# Reshaping a minibinder against GrpE

The surface this binder covers on Nannocystis GrpE is mostly helical, a strip of leucine, phenylalanine and alanine side chains bordered by polar and charged groups. The 63-residue minibinder lays two helices along it.

Target sequence: MSQDRQEEKADGAGENGNGAAVEAELVITPEERAELAEAEKAELKDKWLRALAELENYKKRTRREIDDNVFRAQQNLLNAFLPTVDNLGRALELARGNEQLHKGIQMVVNDFMSALGRFGVEPVPSVGHPFDPAIHEALQQIDTPDFPPGVVAREWEKGFRQGDRLLRPARVVIAGPGSTGGKAEGQAS

Starting binder: SGSEAARRMYEELARLMRRLLRRVRELAEREGSEEATAVYYFLERVFEEFVERYRELEREARR

Folding the sequences together gives this model.
Amino acid sequence: MSQDRQEEKADGAGENGNGAAVEAELVITPEERAELAEAEKAELKDKWLRALAELENYKKRTRREIDDNVFRAQQNLLNAFLPTVDNLGRALELARGNEQLHKGIQMVVNDFMSALGRFGVEPVPSVGHPFDPAIHEALQQIDTPDFPPGVVAREWEKGFRQGDRLLRPARVVIAGPGSTGGKAEGQAS
Amino acid sequence: SGSEAARRMYEELARLMRRLLRRVRELAEREGSEEATAVYYFLERVFEEFVERYRELEREARR
Repeated sequence: MSQDRQEEKADGAGENGNGAAVEAELVITPEERAELAEAEKAELKDKWLRALAELENYKKRTRREIDDNVFRAQQNLLNAFLPTVDNLGRALELARGNEQLHKGIQMVVNDFMSALGRFGVEPVPSVGHPFDPAIHEALQQIDTPDFPPGVVAREWEKGFRQGDRLLRPARVVIAGPGSTGGKAEGQAS
Repeated sequence: SGSEAARRMYEELARLMRRLLRRVRELAEREGSEEATAVYYFLERVFEEFVERYRELEREARR
């Protein structure tokens, strides 16, 4: 069970007998030192490469989390502010009979729209544009002489987008199949 | 940060709302108009609701 005679004689340390196997571990040949150093170098390189990969993965994950948090926080605030924008429109209606009041409110509403634009928030195109179910919600259709069929004829509620992301669709009225606008003249094909 | 970006947006929008309220109040006082006074109180409520909504969002972000 405690027989070590075979390994120690094969290690080149066997010239000094059985104690040579223990002594051979204490006295390492130049070739053995080179092999141990090369193995240690490989292990350290592997650890270093794993650490670099872990760092890169951590950086990617952290950047993604930051981007997601910024977007979510801005979207939450914008969704909370969109009813305020709608109510500014009501304030303009309430002020319709007072020109100076209406004009003053309109100027600040324009400033709000500019501020939203600086954050990448823009109203979606509506009246006069083709109906697009990706950005519009149709409430009804009306036949009108003002627009060709399938075009947005009125806007009841503004839609908004932030960059390529839709915050909410515009609520619109579509020119119905009996609409005659531009069709008699603008479509001479 | 997302909290900082949202706070900066809120501060700019809130500043514009306060400017609007001030302008409408000045017009209401100058003219003595019941219409301008009614619009002022409507807008004041709109602003209060927006501020409250922001504070709720801010509290949720701290959880």

All structures and outcomes here are computed rather than measured, with each swap judged from a prediction of how the two proteins fit together.

## Design 1: F42L

F42L retains the predicted affinity of the starting design. On the binder's second helix, Phe42 lies against target Asn87, Arg90, Ala91 and Leu94, while leucine reaches only Ala91. A smaller hydrophobic group apparently suffices, but it brings no advantage and is not kept.

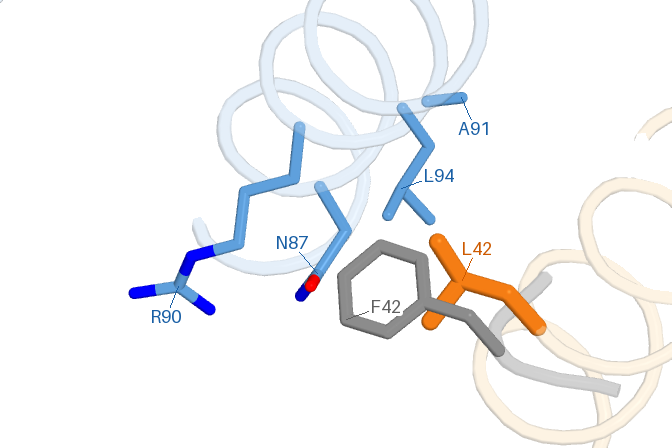
F42L, with the old side chain in gray, the new one in orange, and target Asn87, Arg90, Ala91 and Leu94 in blue. The close-ups each come from a single predicted structure, whose polar contacts are dashed; the description keeps to bonds found in a majority of the models.

## Design 2: M9Q, E31P, L43Q

With these swaps, the binder is predicted to bind far less avidly. Originally, binder Met9 nestles among target Gln74, Leu77, Leu78 and Phe119, Glu31 hydrogen-bonds to target Asn98, and Leu43 meets target Ala91. The variant cannot be placed reliably. Polar glutamines at hydrophobic positions and a proline in a helix are all plausible causes.

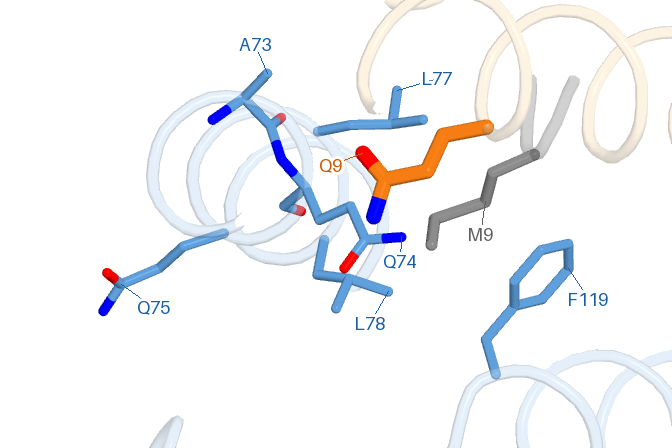
M9Q, laid onto the earlier design's pose, near target Gln74, Leu77, Leu78 and Phe119.

## Design 3: E31G, S33R, F50N, R53L

If the binder takes on these four swaps, its modelled engagement is severely impaired. They replace side chains that meet target Asn98 (Glu31 and, marginally, the loop residue Ser33), Phe81 (Phe50) and Ala80 (Arg53). No dependable arrangement emerges, so the loss of aromatic packing is only one possible explanation.

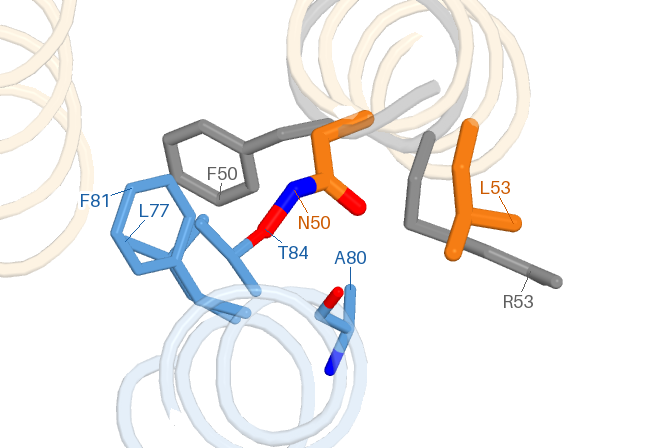
F50N and R53L beside target Leu77, Ala80, Phe81 and Thr84.

## Design 4: L16I

In terms of predicted binding, L16I is an improvement, and it is carried forward. Both isomers touch target Asp111 and Phe112 from the first helix, so the local contacts do not explain the gain. Elsewhere, binder Arg53 acquires a hydrogen bond to the backbone of target Ala80, perhaps reflecting a small change in seating.

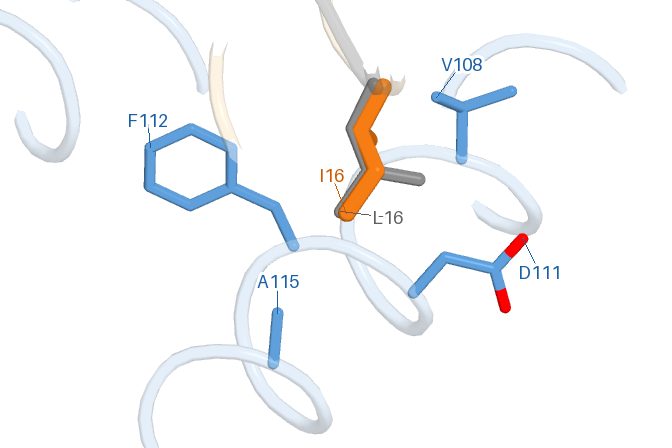
L16I among target Val108, Asp111, Phe112 and Ala115.

## Design 5: A6V

Against the best design so far, A6V keeps computed affinity at baseline. Early in the first helix, Ala6 touches target Ala73, and valine extends that to Gln74 and Leu77. The added contact yields no clear benefit, and alanine stays.

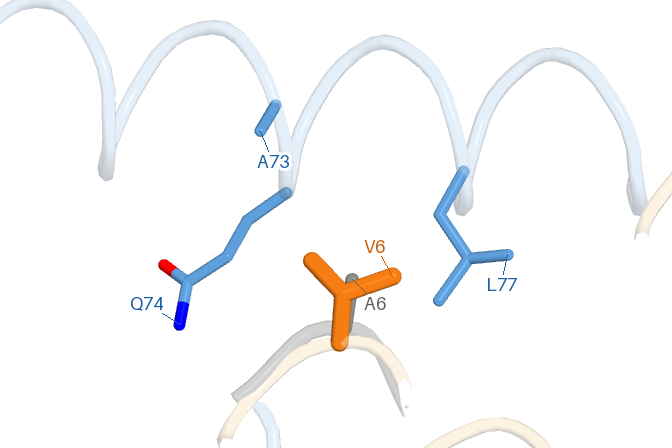
A6V next to target Ala73, Gln74 and Leu77.

## Design 6: L13V

L13V greatly diminishes predicted affinity. Binder Leu13 reaches from the first helix into a hydrophobic cluster of target Phe81, Phe112 and Leu116. Valine falls short of Leu116, and other binder residues lose touch with target Thr84, Leu88 and Ile105. A shorter, beta-branched side chain probably fills this space poorly.

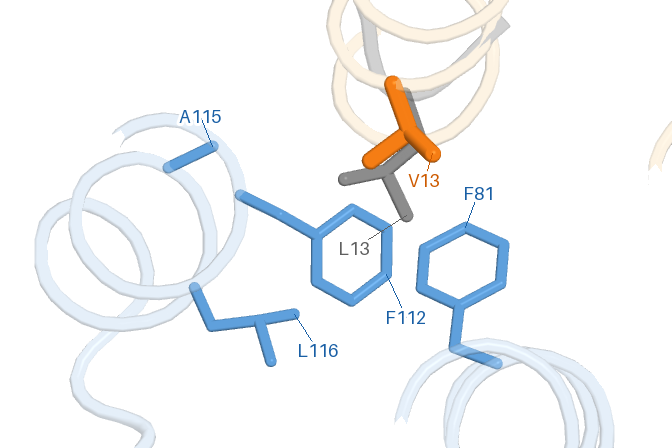
L13V facing target Phe81, Phe112, Ala115 and Leu116.

## Design 7: L13Y, E31Q, L43M

With this trio, the binder is expected to bind less avidly. Yet the old contacts survive: Gln31 still hydrogen-bonds to target Asn98, while Tyr13 adds target Ala115 and Met43 adds target Leu88. The contacts leave the decline unexplained, although tyrosine's bulk and hydroxyl may suit the hydrophobic cluster less well than leucine does.

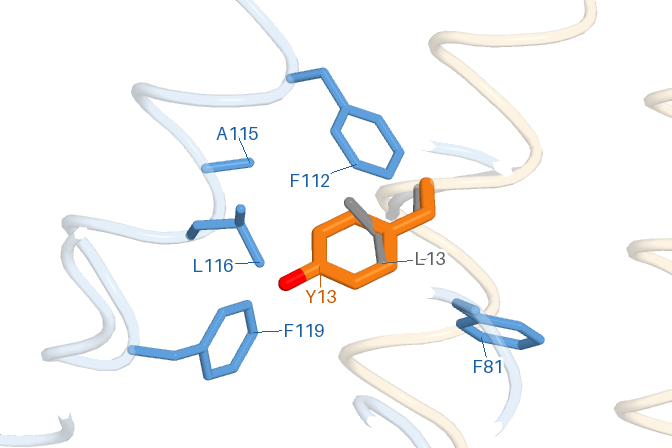
L13Y among target Phe81, Phe112, Ala115, Leu116 and Phe119.

## Design 8: A5S, A6V, L57R

Taking on these swaps enhances the binder's predicted engagement. On the second helix, Arg57 keeps leucine's contacts with target Asn76, Leu77 and Ala80 and adds a hydrogen bond to the Asn76 backbone, as its long stem and polar tip allow. Ser5 leaves target Val70 and grazes Phe119, while Val6 trades target Ala73 for Gln74, Leu77, Leu78 and Phe81.

A6V alone was neutral, so the gain seems to need at least one of its companions. All three join L16I in the best design so far.

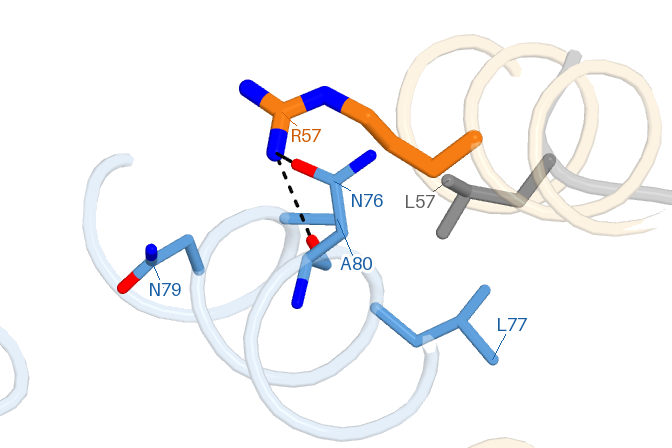
L57R alongside target Asn76, Leu77, Asn79 and Ala80.

## Design 9: E31K, V39I, F50Q

For modelled binding, this combination is a large step backward. Lys31 hydrogen-bonds to target Gln100 in place of Asn98, and Ile39 keeps target Leu94 but exchanges Leu101 for Ala95. Gln50 stays beside target Phe81 and hydrogen-bonds to Thr84 and the Ala80 backbone. Those bonds may be poor compensation for a buried phenyl ring, though the swaps cannot be separated here.

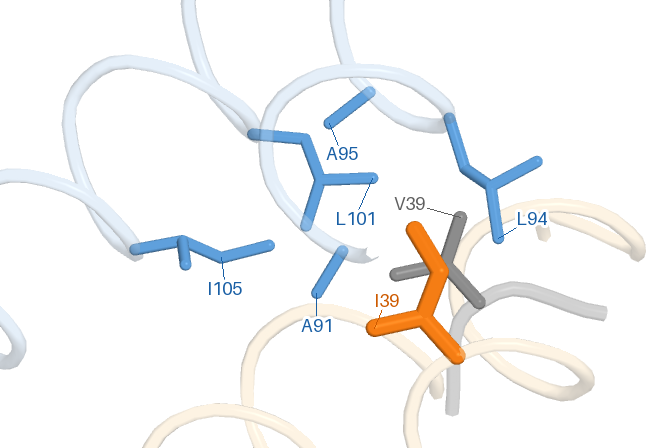
V39I near target Ala91, Leu94, Ala95, Leu101 and Ile105.

## Design 10: G2Q

Relative to the best design so far, G2Q leaves predicted affinity about level. Gly2 hardly reaches target Gln74, whereas glutamine rests against it and Val70. Meanwhile, binder Arg53 loses its hydrogen bonds to target Ala80 and Thr84. The effects may offset each other, and the swap is dropped.

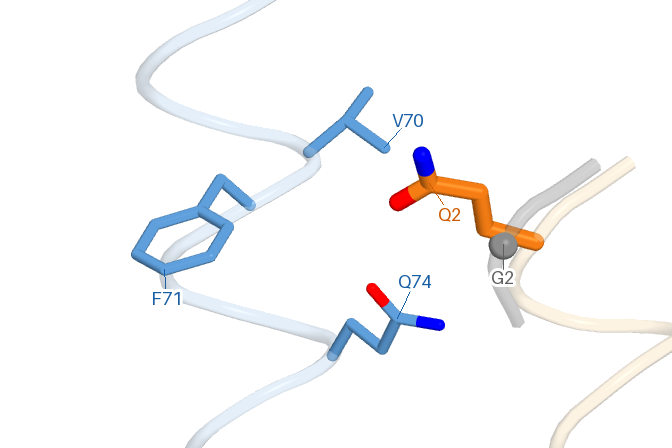
G2Q beside target Val70, Phe71 and Gln74.

## Design 11: A36R, V46K, E58W

Computed affinity falls sharply with these second-helix swaps. Beforehand, Ala36 and Glu58 only brush target Leu101 and Leu77, respectively, and Val46 sits against target Asn87. Larger side chains, two of them positively charged, could crowd the interface, but the variant's placement is too uncertain to tell.

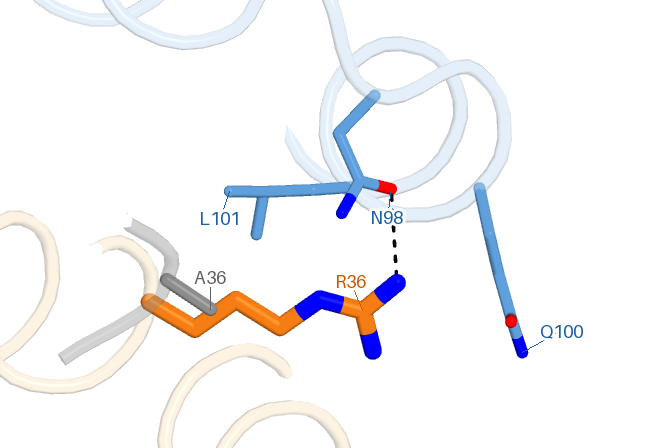
A36R near target Asn98, Gln100 and Leu101.

## Design 12: F42N

With F42N, the binder is predicted to hold the target far less tightly. Asparagine keeps only target Leu94 from the ring's former partners, and binder Arg53 loses its hydrogen bonds to target Ala80 and Thr84. Leucine also shed contacts at position 42 but was tolerated in the starting design, which suggests that hydrophobic character matters more here than reach.

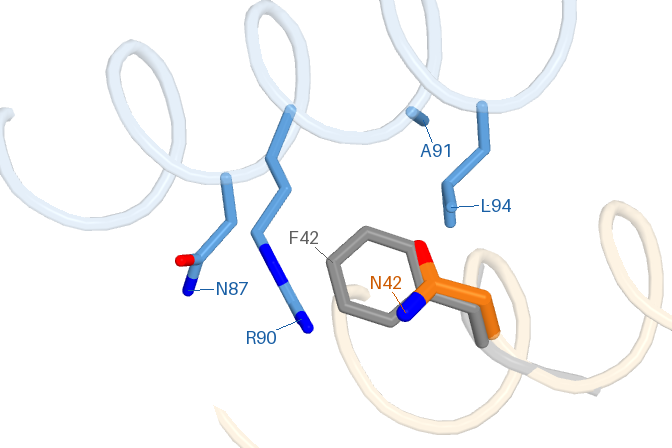
F42N opposite target Asn87, Arg90, Ala91 and Leu94.

## Design 13: S1M

If the binder takes on S1M, its engagement is expected to be preserved. The terminal serine has no steady partner, while methionine touches target Gln74 and Phe119 and hydrogen-bonds to Gln74 through its backbone. Contacts from a flexible chain end may be worth little, and serine stays.

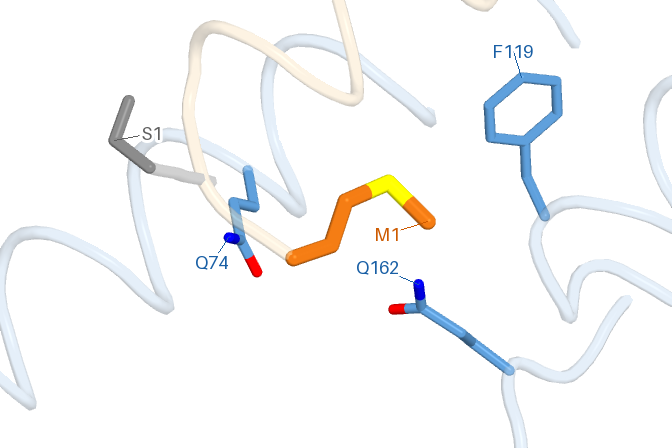
S1M, with the old binder laid onto the new pose, near target Gln74, Phe119 and Gln162.

## Design 14: E12W, M17V, F42Q

In predicted binding, these swaps are a major setback. Trp12 lies against target Arg118 and Phe119 but forfeits glutamate's salt bridge to Arg118. Val17 keeps target Phe112 and gains Phe81 while losing Thr84 and Leu88. Gln42 merely skims target Asn87, and the whole binder shifts. A polar residue at position 42 echoes F42N, but any of the three could contribute.

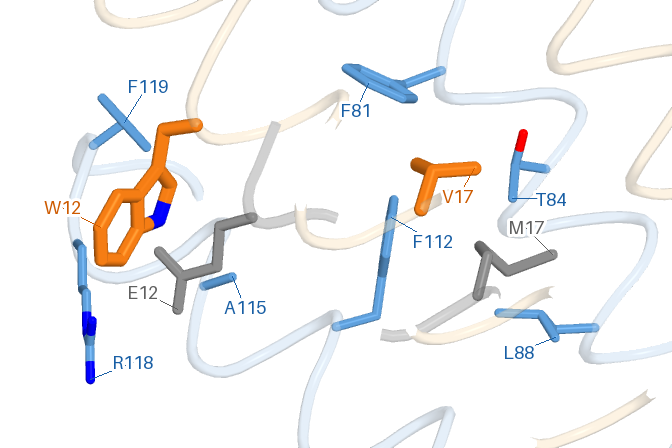
M17V and E12W with target Phe81, Thr84, Leu88, Phe112, Arg118 and Phe119.

## Design 15: M9L, L27A, E31K, E58R

Compared with the best design so far, this set raises predicted affinity, and it is kept. Leu9 retains target Phe81 and Phe119 and exchanges Leu78 for Ala115, while binder Ser5 and Val6 also settle against Phe119. Ala27 largely gives up leucine's contacts with target Gln100 and Leu101, and Lys31 bonds to Gln100 instead of Asn98. Arg58 leans on target Leu77, which glutamate scarcely reached.

Closer packing around Phe119 may help, but no single swap can be credited. E31K also appeared in design 9, so the same swap can accompany opposite outcomes.

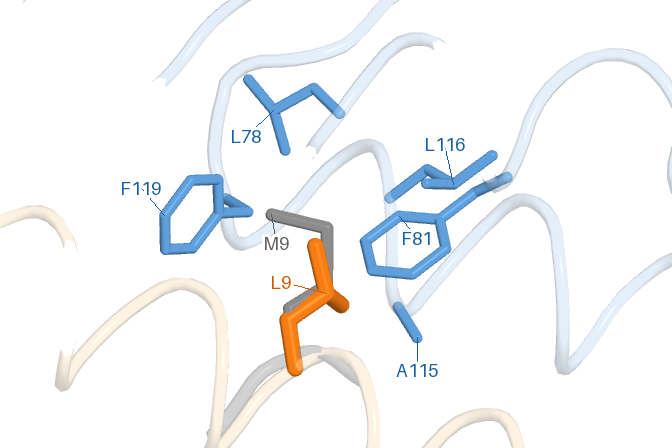
M9L among target Leu78, Phe81, Ala115, Leu116 and Phe119.

## What this target wants from a binder

Design 15 is the best overall, with far better predicted binding than the start and a confidently modelled interface. It carries A5S, A6V, M9L, L16I, L27A, E31K, L57R and E58R.

Its sequence: SGSESVRRLYEELARIMRRLLRRVREAAERKGSEEATAVYYFLERVFEEFVERYRERRREARR

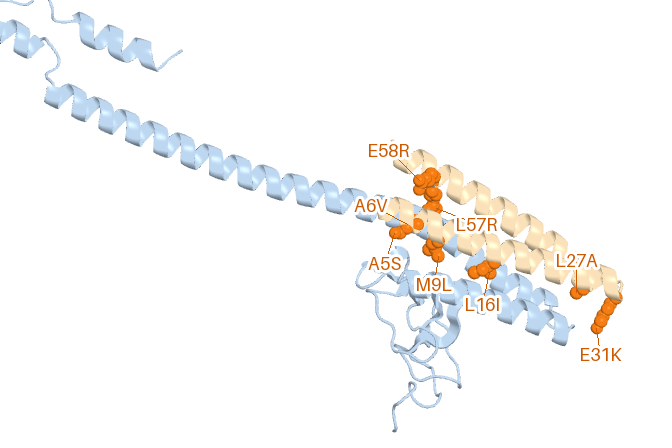
The whole final complex, with the target in pale blue, the binder in pale orange and side chains that differ from the start as orange spheres.

The predictions favor a hydrophobic face of well-matched side chains. On the binder's first helix, Val6, Leu9, Leu13, Ile16 and Met17 cover the patch around target Phe81, Phe112 and Phe119, and Leu20 and Val24 continue toward target Ile105. Position 13 does best with leucine among the residues tried. On the second helix, position 42 favors a sizable hydrophobic group, phenylalanine or leucine, over target Ala91. Binder Phe50 also seems worth keeping, though it was only changed alongside other residues.

At the rim, the favored design uses long, charged side chains. Binder Glu12 and Arg19 form salt bridges with target Arg118 and Asp111, while binder Lys31, Arg53 and Arg57 hydrogen-bond to target Gln100, Ala80 and Asn76, respectively.

The predictions argue against shortening Leu13 or making position 42 polar and, less directly, against polar residues at binder positions 9, 43, 46 and 50. Extra contacts at the binder's N-terminal tip bring no predicted gain on their own.